The target is the cell division protein ZapB from Clostridiaceae, possibly just one domain of it: MIKVCEKEKLIEELQKVKHRIQILDMIEERLLKMRELAVKAAEYELSKLERDEIGRSIQQLQQEIMLLEKENTEVQ

The starting binder is an antibody Fv: VH: EVQLVESGGGLVQPGGSLRLSCAASGFTIEDFHMHWVRQAPGKGLEWVAYIDPSGDKTDYADSVKGRFTISADTSKNTAYLQMNSLRAEDTAVYYCSRFLIDPSLLPDGFYWGQGTLVTVSS VL: DIQMTQSPSSLSASVGDRVTITCRASQAIDDRLAWYQQKPGKAPKLLIYAASNLQSGVPSRFSGSGSGTDFTLTISSLQPEDFATYYCQSLNRRTTFGQGTKVEIK

Folding the sequences together gives this model.
């Protein structure tokens, strides 16, 4: 009885850890994309509209990371 | 609809001058790099010049540097190619073109005009 | 400047043949390459952008591959309307074109 309750609590904690790992992976993916875009902006000789699109994409990725960071805190 | 229309081609004597125009519609030339590309009769495509109107940046092929000047009038949405000290080897169809450096960033980035013929002959 | 070396300079083929054209850049250009088709008296027509992306309205028998310095245009089954000259282009400020490949009827 008590050991079954402890097993279910441990399973719940494992699911929380798995969820936090998923959130961190999603953050990492976005950071890697932002780095790729920043490298293009620095190394490619882009047109104005191409540079503006990079700027918009970086801003969107930053917003997504902020939301993911909030979600990660709430899981804890 | 995006369109590029070249004009100003014709027959000119060696050493003469000619000014080509590329009138753009359906987009703002300040947002893109604008290019001139030429093709001599029976030959391949040769890039001539580019302009980034947003930053007043220009560059030229070595074969025309010092003789040709690319410019843009953003109020008329038109790019120009001033050609001076023309030579027989400058005889070609001159195309105005818009293309992207990284076409993965934006859709629908490539357009060419129909070309204007420049003939440099005695 | 980037030099684009295209091969072969010409080829003869029959309707239904698989045709492969190659383009080599003198410097790595990632996927910043376009392929064009040109018929006499016409402006070049974009086929492939960013090395492998098929332009809208271009038949699916055209495909592009490669990255870095070595790029390939493939026509899986040549059609009568595909007899033309093909060019590769580096997508950079000082853009350059390959010398062209003329595809002719065998």

The site is a loop, Tyr44 to Ser47, and its flanking helices, where Leu46, Leu49 and Ile54 lie among many charged residues. Antibody residues carry H: (heavy) or L: (light) and are numbered sequentially along each chain; unprefixed residues are ZapB's. All structures and binding changes here are computed, with nothing measured at the bench. Each candidate is built on and compared with the current lead, initially the starting Fv.

Q: What does H:Leu100Pro do in CDR-H3?

A: Predicted affinity increases, making this the current lead. Leucine rests against Glu50, whereas proline only grazes it. H:Leu105 gains Leu46, but other contacts disappear, so contacts alone don't explain the gain. Proline may stiffen the loop in a useful shape.

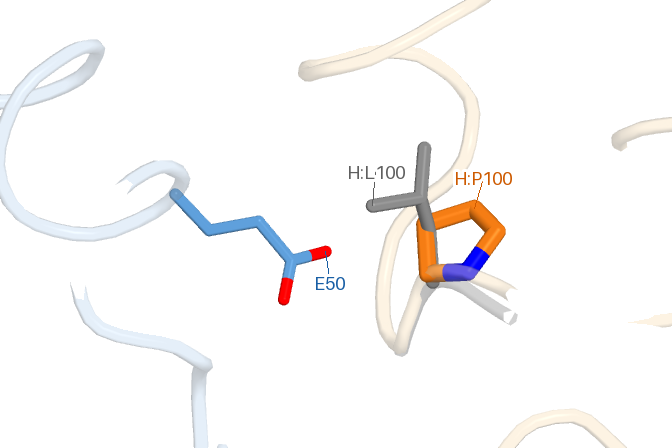
H:Leu100Pro beside Glu50, with the old side chain gray, the new one orange and the target blue. Here and below, any dashes link polar atoms that lie close in one sampled model; a bond that most other predictions lack is treated as absent in the text.

Q: How does H:Ile101Phe/H:Asp102Arg fare?

A: Predicted affinity decreases sharply. In the current lead, H:Ile101 touches Tyr44 and Leu46, and H:Asp102 forms a salt bridge with Lys40. The candidate cannot be placed reliably; crowding by phenylalanine or repulsion between arginine and Lys40 might be responsible.

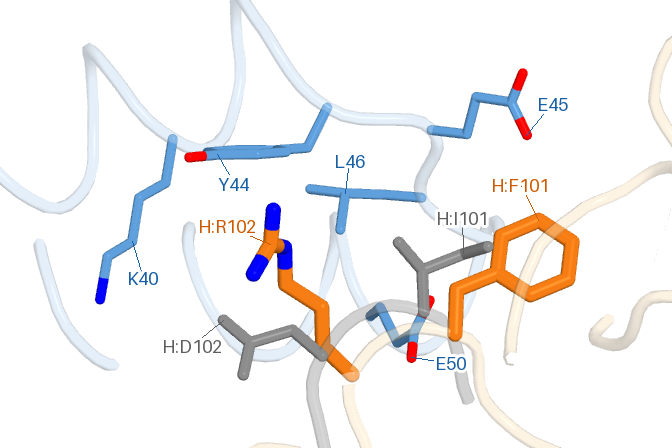
H:Ile101Phe/H:Asp102Arg with Lys40, Tyr44 and Leu46.

Q: What about H:Asp31Arg/H:Ser54Ala/H:Leu105Arg, spanning all three heavy-chain CDRs?

A: There is a large decrease in predicted affinity, and the binding geometry is uncertain. Arginine replaces both the acid paired with Lys48 and the leucine against Leu46, Glu50 and Ile54, plausibly suiting neither spot. Alanine also alters a neighbor of Lys48.

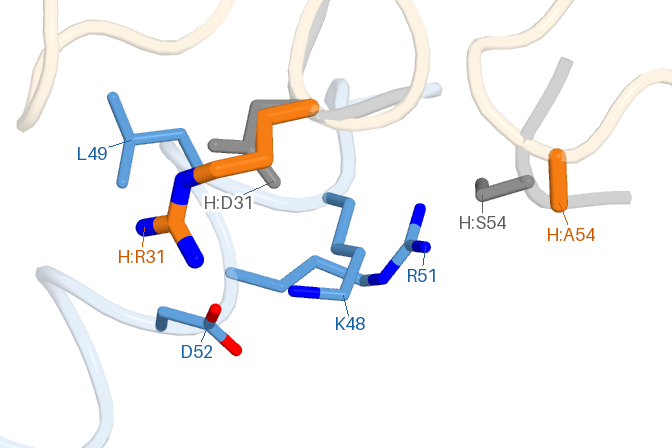
H:Asp31Arg/H:Ser54Ala overlaid on the earlier pose, near Lys48, Leu49 and Arg51.

Q: What follows from H:Asp102Val/H:Leu106Arg?

A: Predicted affinity decreases steeply. Valine keeps the Tyr44 contact and the backbone hydrogen bond to Glu50 but gives up the Lys40 salt bridge. Arginine still touches Leu49, loses Glu50 and brings its positive charge near Arg56. Either replacement could be costly.

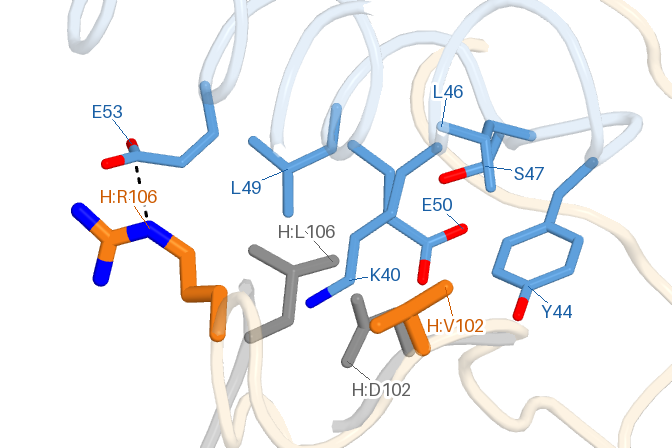
H:Asp102Val/H:Leu106Arg with Lys40, Tyr44, Leu49 and Glu50.

Q: And L:Arg32Trp, in CDR-L1?

A: This replacement alone greatly decreases predicted affinity. The arginine lies against Tyr44, and with tryptophan no dependable complex emerges. Perhaps a rigid double ring cannot fit where the flexible, charged chain does.

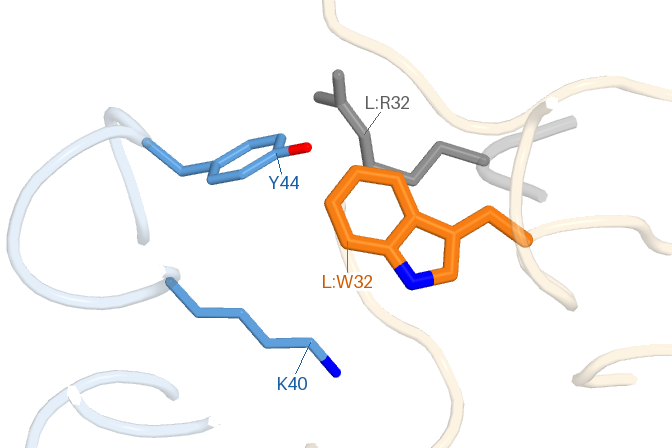
L:Arg32Trp near Lys40 and Tyr44.

Q: What happens with H:Gly55Glu/H:Asp102Tyr?

A: Predicted affinity increases, and both replacements carry forward. In CDR-H2, glutamate forms a salt bridge with Arg51 where glycine has no lasting contact. Tyrosine trades the Lys40 salt bridge for packing against Lys40 and Ile54, keeping Tyr44 and the backbone bond to Glu50. Its ring may suit this partly nonpolar surface, though the two contributions cannot be separated.

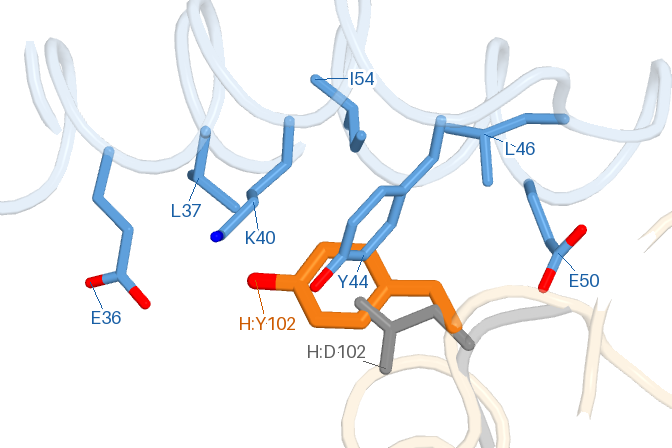
H:Asp102Tyr among Leu37, Lys40, Tyr44 and Ile54.

Q: How does H:Phe32Ile/H:Ser104Thr/L:Arg93Thr compare?

A: It increases predicted affinity and becomes the current lead. H:Ile32 touches Leu49 as phenylalanine does, and neither residue at H:104 steadily engages ZapB. In CDR-L3, threonine hydrogen-bonds to Glu45, replacing an arginine that pairs with Glu45 but sits near the like-charged Arg51. H:Tyr50, H:Lys57 and H:Ile101 all gain contacts with Glu45. Less repulsion and a better-surrounded glutamate may explain the gain.

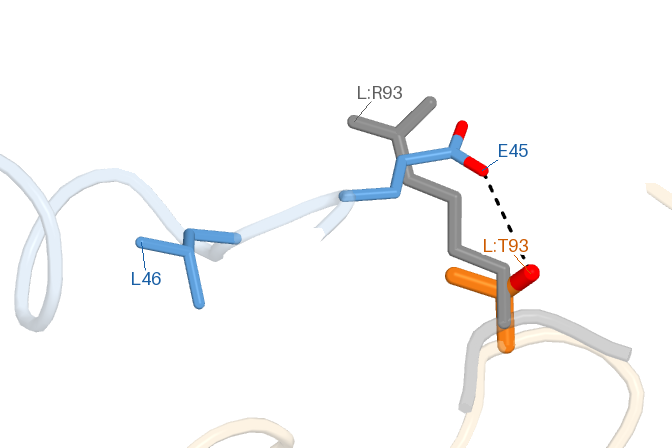
L:Arg93Thr beside Glu45 and Leu46.

Q: What is the effect of H:Tyr102Asn/H:Leu106Phe/L:Thr93Glu?

A: Predicted affinity decreases by a wide margin. Asparagine keeps the backbone bond but loses tyrosine's packing against Leu37, Lys40, Tyr44 and Ile54. L:Glu93 puts a negative charge beside Glu45, which loses its hydrogen bonds from L:Thr93 and H:Tyr50. These changes probably outweigh phenylalanine's added contact with Glu53.

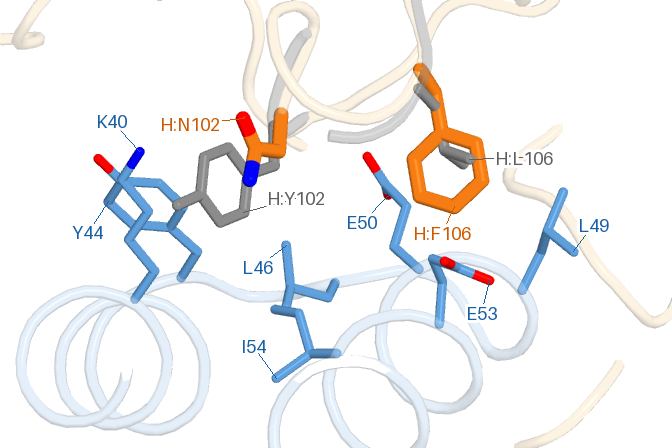
H:Tyr102Asn/H:Leu106Phe with Tyr44, Leu49, Glu50 and Glu53.

Q: What does H:Leu106Ile/L:Thr93Tyr do?

A: It decreases predicted affinity. Isoleucine keeps leucine's partners, Leu49 and Glu50. Tyrosine touches Glu45 without threonine's hydrogen bond, and H:Ile101 loses Glu45, suggesting a looser hold on that residue.

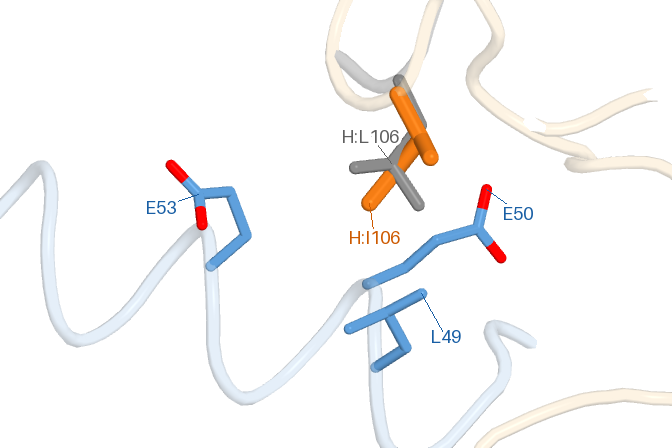
H:Leu106Ile near Leu49, Glu50 and Glu53.

Q: How about H:Ile32Phe/H:Phe99Arg/H:Tyr102Asp?

A: Predicted affinity decreases. H:32 still touches Leu49, and H:99 has no stable partner before or after. Aspartate restores the Lys40 salt bridge, and H:Thr104 also bonds to Lys40, but tyrosine's contacts with Leu37, Tyr44 and Ile54 go. Broad packing seems worth more here than charge pairing.

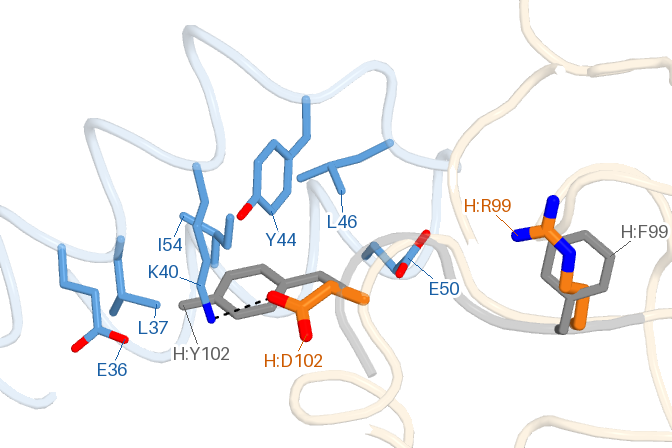
H:Phe99Arg/H:Tyr102Asp with Leu37, Lys40, Tyr44 and Ile54.

Q: What comes of H:Pro100Ile/H:Leu105Tyr?

A: The pair decreases predicted affinity. Isoleucine meets Glu50 more fully than proline, but tyrosine holds none of leucine's contacts with Glu50, Glu53 and Ile54. The cost could lie in that lost packing or in a less constrained loop.

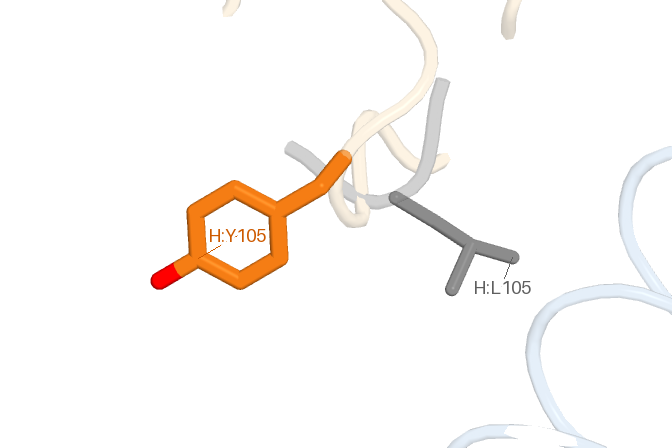
H:Leu105Tyr, with the earlier binder overlaid on the new pose.

Q: And H:Tyr50Asp/H:Leu105Asn?

A: Predicted affinity decreases sharply, with no trustworthy pose to inspect. Aspartate may repel Glu45, which the tyrosine hydrogen-bonds, and polar asparagine may be a poor substitute for leucine against Ile54.

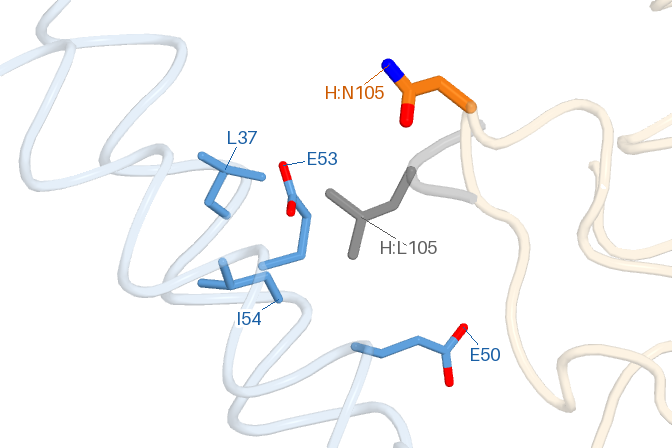
H:Leu105Asn overlaid on the earlier pose, near Glu50, Glu53 and Ile54.

Q: How does H:Ile101Asp/H:Tyr102Gln/H:Leu105Met perform?

A: A large decrease in predicted affinity follows, and the candidate's placement is unresolved. In the current lead, these residues cover Tyr44 to Leu46 and parts of both helices. Swapping isoleucine for an acid and tyrosine for an amide probably removes much of that nonpolar fit.

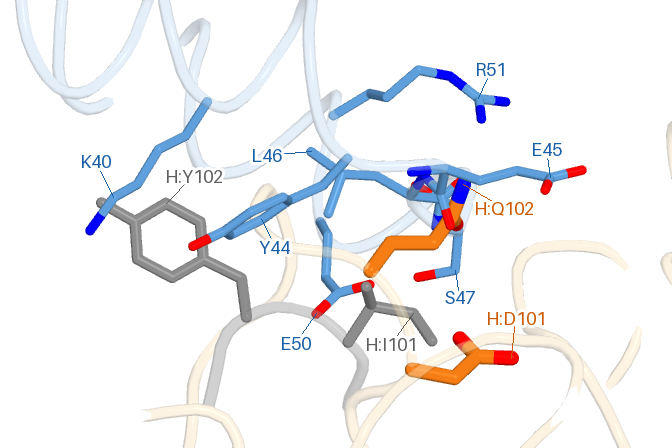
H:Ile101Asp/H:Tyr102Gln overlaid on the earlier pose, with Tyr44, Glu45, Leu46 and Glu50.

Q: What happens with H:Asp31Val/H:Glu55Asp/H:Leu105Tyr?

A: Predicted affinity decreases greatly. Without a reliable complex, the reasons are guesses: valine cannot form the Lys48 salt bridge, the shorter aspartate may miss Arg51, and tyrosine may again lose leucine's packing.

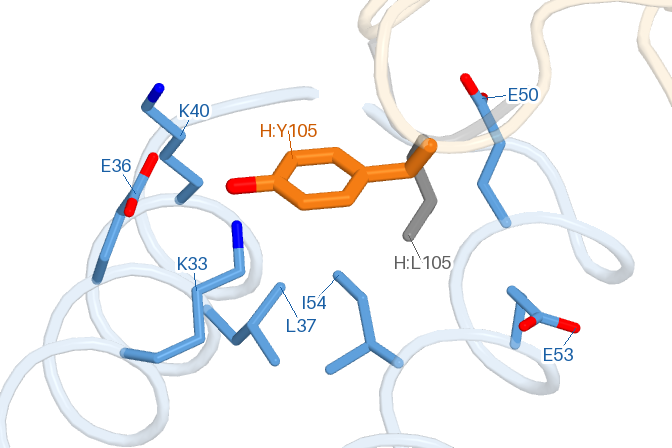
H:Leu105Tyr overlaid on the earlier pose, among Leu37, Glu50, Glu53 and Ile54.

Q: What about H:Ser54Asp/H:Leu105Ile?

A: Predicted affinity is about unchanged, so the current lead stays. Aspartate keeps serine's Lys48 contact and adds a salt bridge to Arg51, while isoleucine preserves leucine's partners. H:Ile101 loses Glu45. The extra bridge may add little because H:Glu55 already pairs with Arg51.

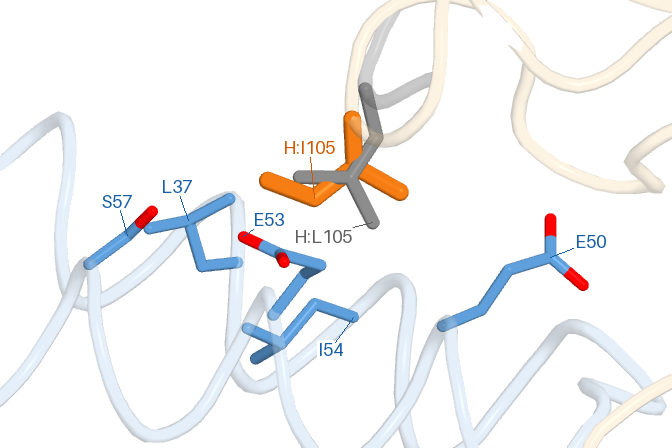
H:Leu105Ile beside Glu50, Glu53 and Ile54.

Q: What does H:His33Tyr/H:Glu55Tyr do?

A: Predicted affinity holds roughly level, and neither replacement is kept. H:Tyr33 retains histidine's contacts with Leu46 and Ser47 and adds hydrogen bonds to the backbone of Glu45 and Leu46. H:Tyr55 forfeits the Arg51 salt bridge, and H:Tyr50 loses its bond to Glu45. Gains and losses may cancel.

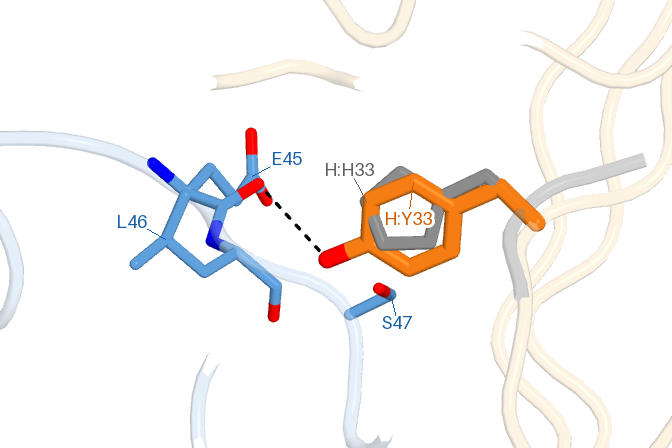
H:His33Tyr with Glu45, Leu46 and Ser47.

Q: How does H:Tyr50Lys/H:Leu106Phe fare?

A: Predicted affinity decreases. Despite its complementary charge, lysine hardly reaches Glu45, which loses both the tyrosine's hydrogen bond and the H:Lys57 salt bridge. Phenylalanine keeps Leu49 but exchanges Glu50 for Glu53. The disrupted network around Glu45 is a plausible cause.

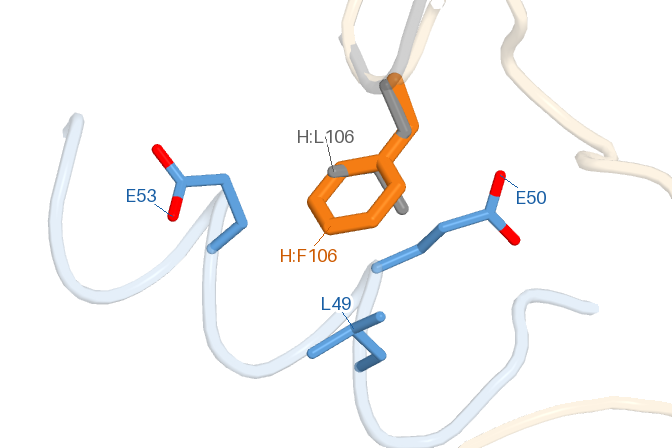
H:Leu106Phe near Leu49, Glu50 and Glu53.

Q: What follows from H:Tyr102Pro/H:Leu105Met/L:Thr93Gly?

A: Predicted affinity decreases steeply, and no convincing arrangement emerges. Proline lacks both tyrosine's aromatic ring and the backbone NH that presumably bonds to Glu50. Glycine has no hydroxyl for Glu45, and methionine may fit differently against Ile54. Any of these could contribute.

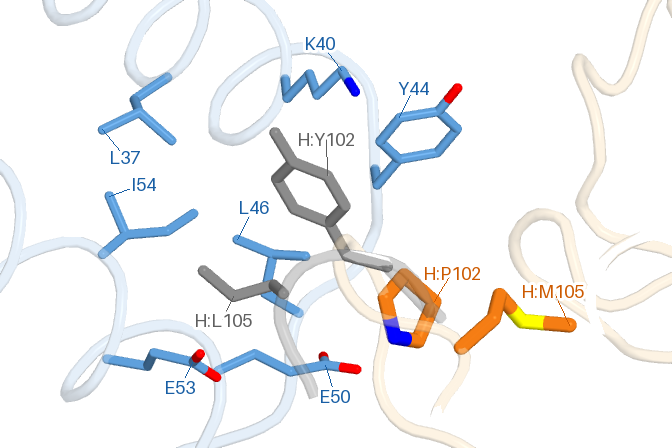
H:Tyr102Pro/H:Leu105Met with Lys40, Tyr44, Glu50 and Ile54.

The best design overall is the seventh candidate, carrying H:Phe32Ile/H:Gly55Glu/H:Leu100Pro/H:Asp102Tyr/H:Ser104Thr/L:Arg93Thr. Its predicted affinity is far higher than the starting Fv's, and its interface is modelled with moderate confidence.

Its sequence is: VH: EVQLVESGGGLVQPGGSLRLSCAASGFTIEDIHMHWVRQAPGKGLEWVAYIDPSEDKTDYADSVKGRFTISADTSKNTAYLQMNSLRAEDTAVYYCSRFPIYPTLLPDGFYWGQGTLVTVSS VL: DIQMTQSPSSLSASVGDRVTITCRASQAIDDRLAWYQQKPGKAPKLLIYAASNLQSGVPSRFSGSGSGTDFTLTISSLQPEDFATYYCQSLNTRTTFGQGTKVEIK

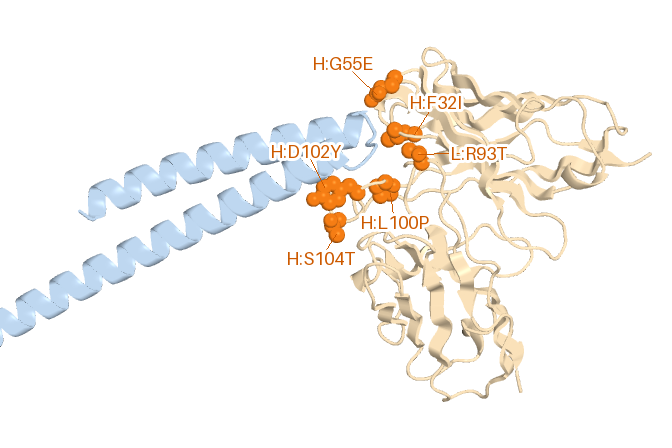
The final complex, with ZapB pale blue, the Fv pale orange and side chains that differ from the start as orange spheres.

The predictions favor a largely nonpolar CDR-H3 covering ZapB's loop and adjoining helices. That means isoleucine at H:101 against Tyr44 to Leu46, and tyrosine at H:102 against Leu37, Lys40, Tyr44 and Ile54, both with backbone bonds to Glu50. They also favor leucine or perhaps isoleucine at H:105 against Ile54, and leucine at H:106 against Leu49. Proline at H:100, which may shape the loop, is the only gain isolated to one replacement, so the other preferences are less certain.

Around that core, they favor matched polar partners: H:Asp31 for Lys48, H:Glu55 for Arg51 (a bridge that seems dispensable alongside H:Tyr33), and H:Tyr50, H:Lys57 and L:Thr93 for Glu45. Against Tyr44, L:32 does far better as arginine than as tryptophan. The predictions argue against placing like charges together, putting small polar residues in the core, or using proline at H:102, and an added salt bridge does not by itself promise higher predicted affinity.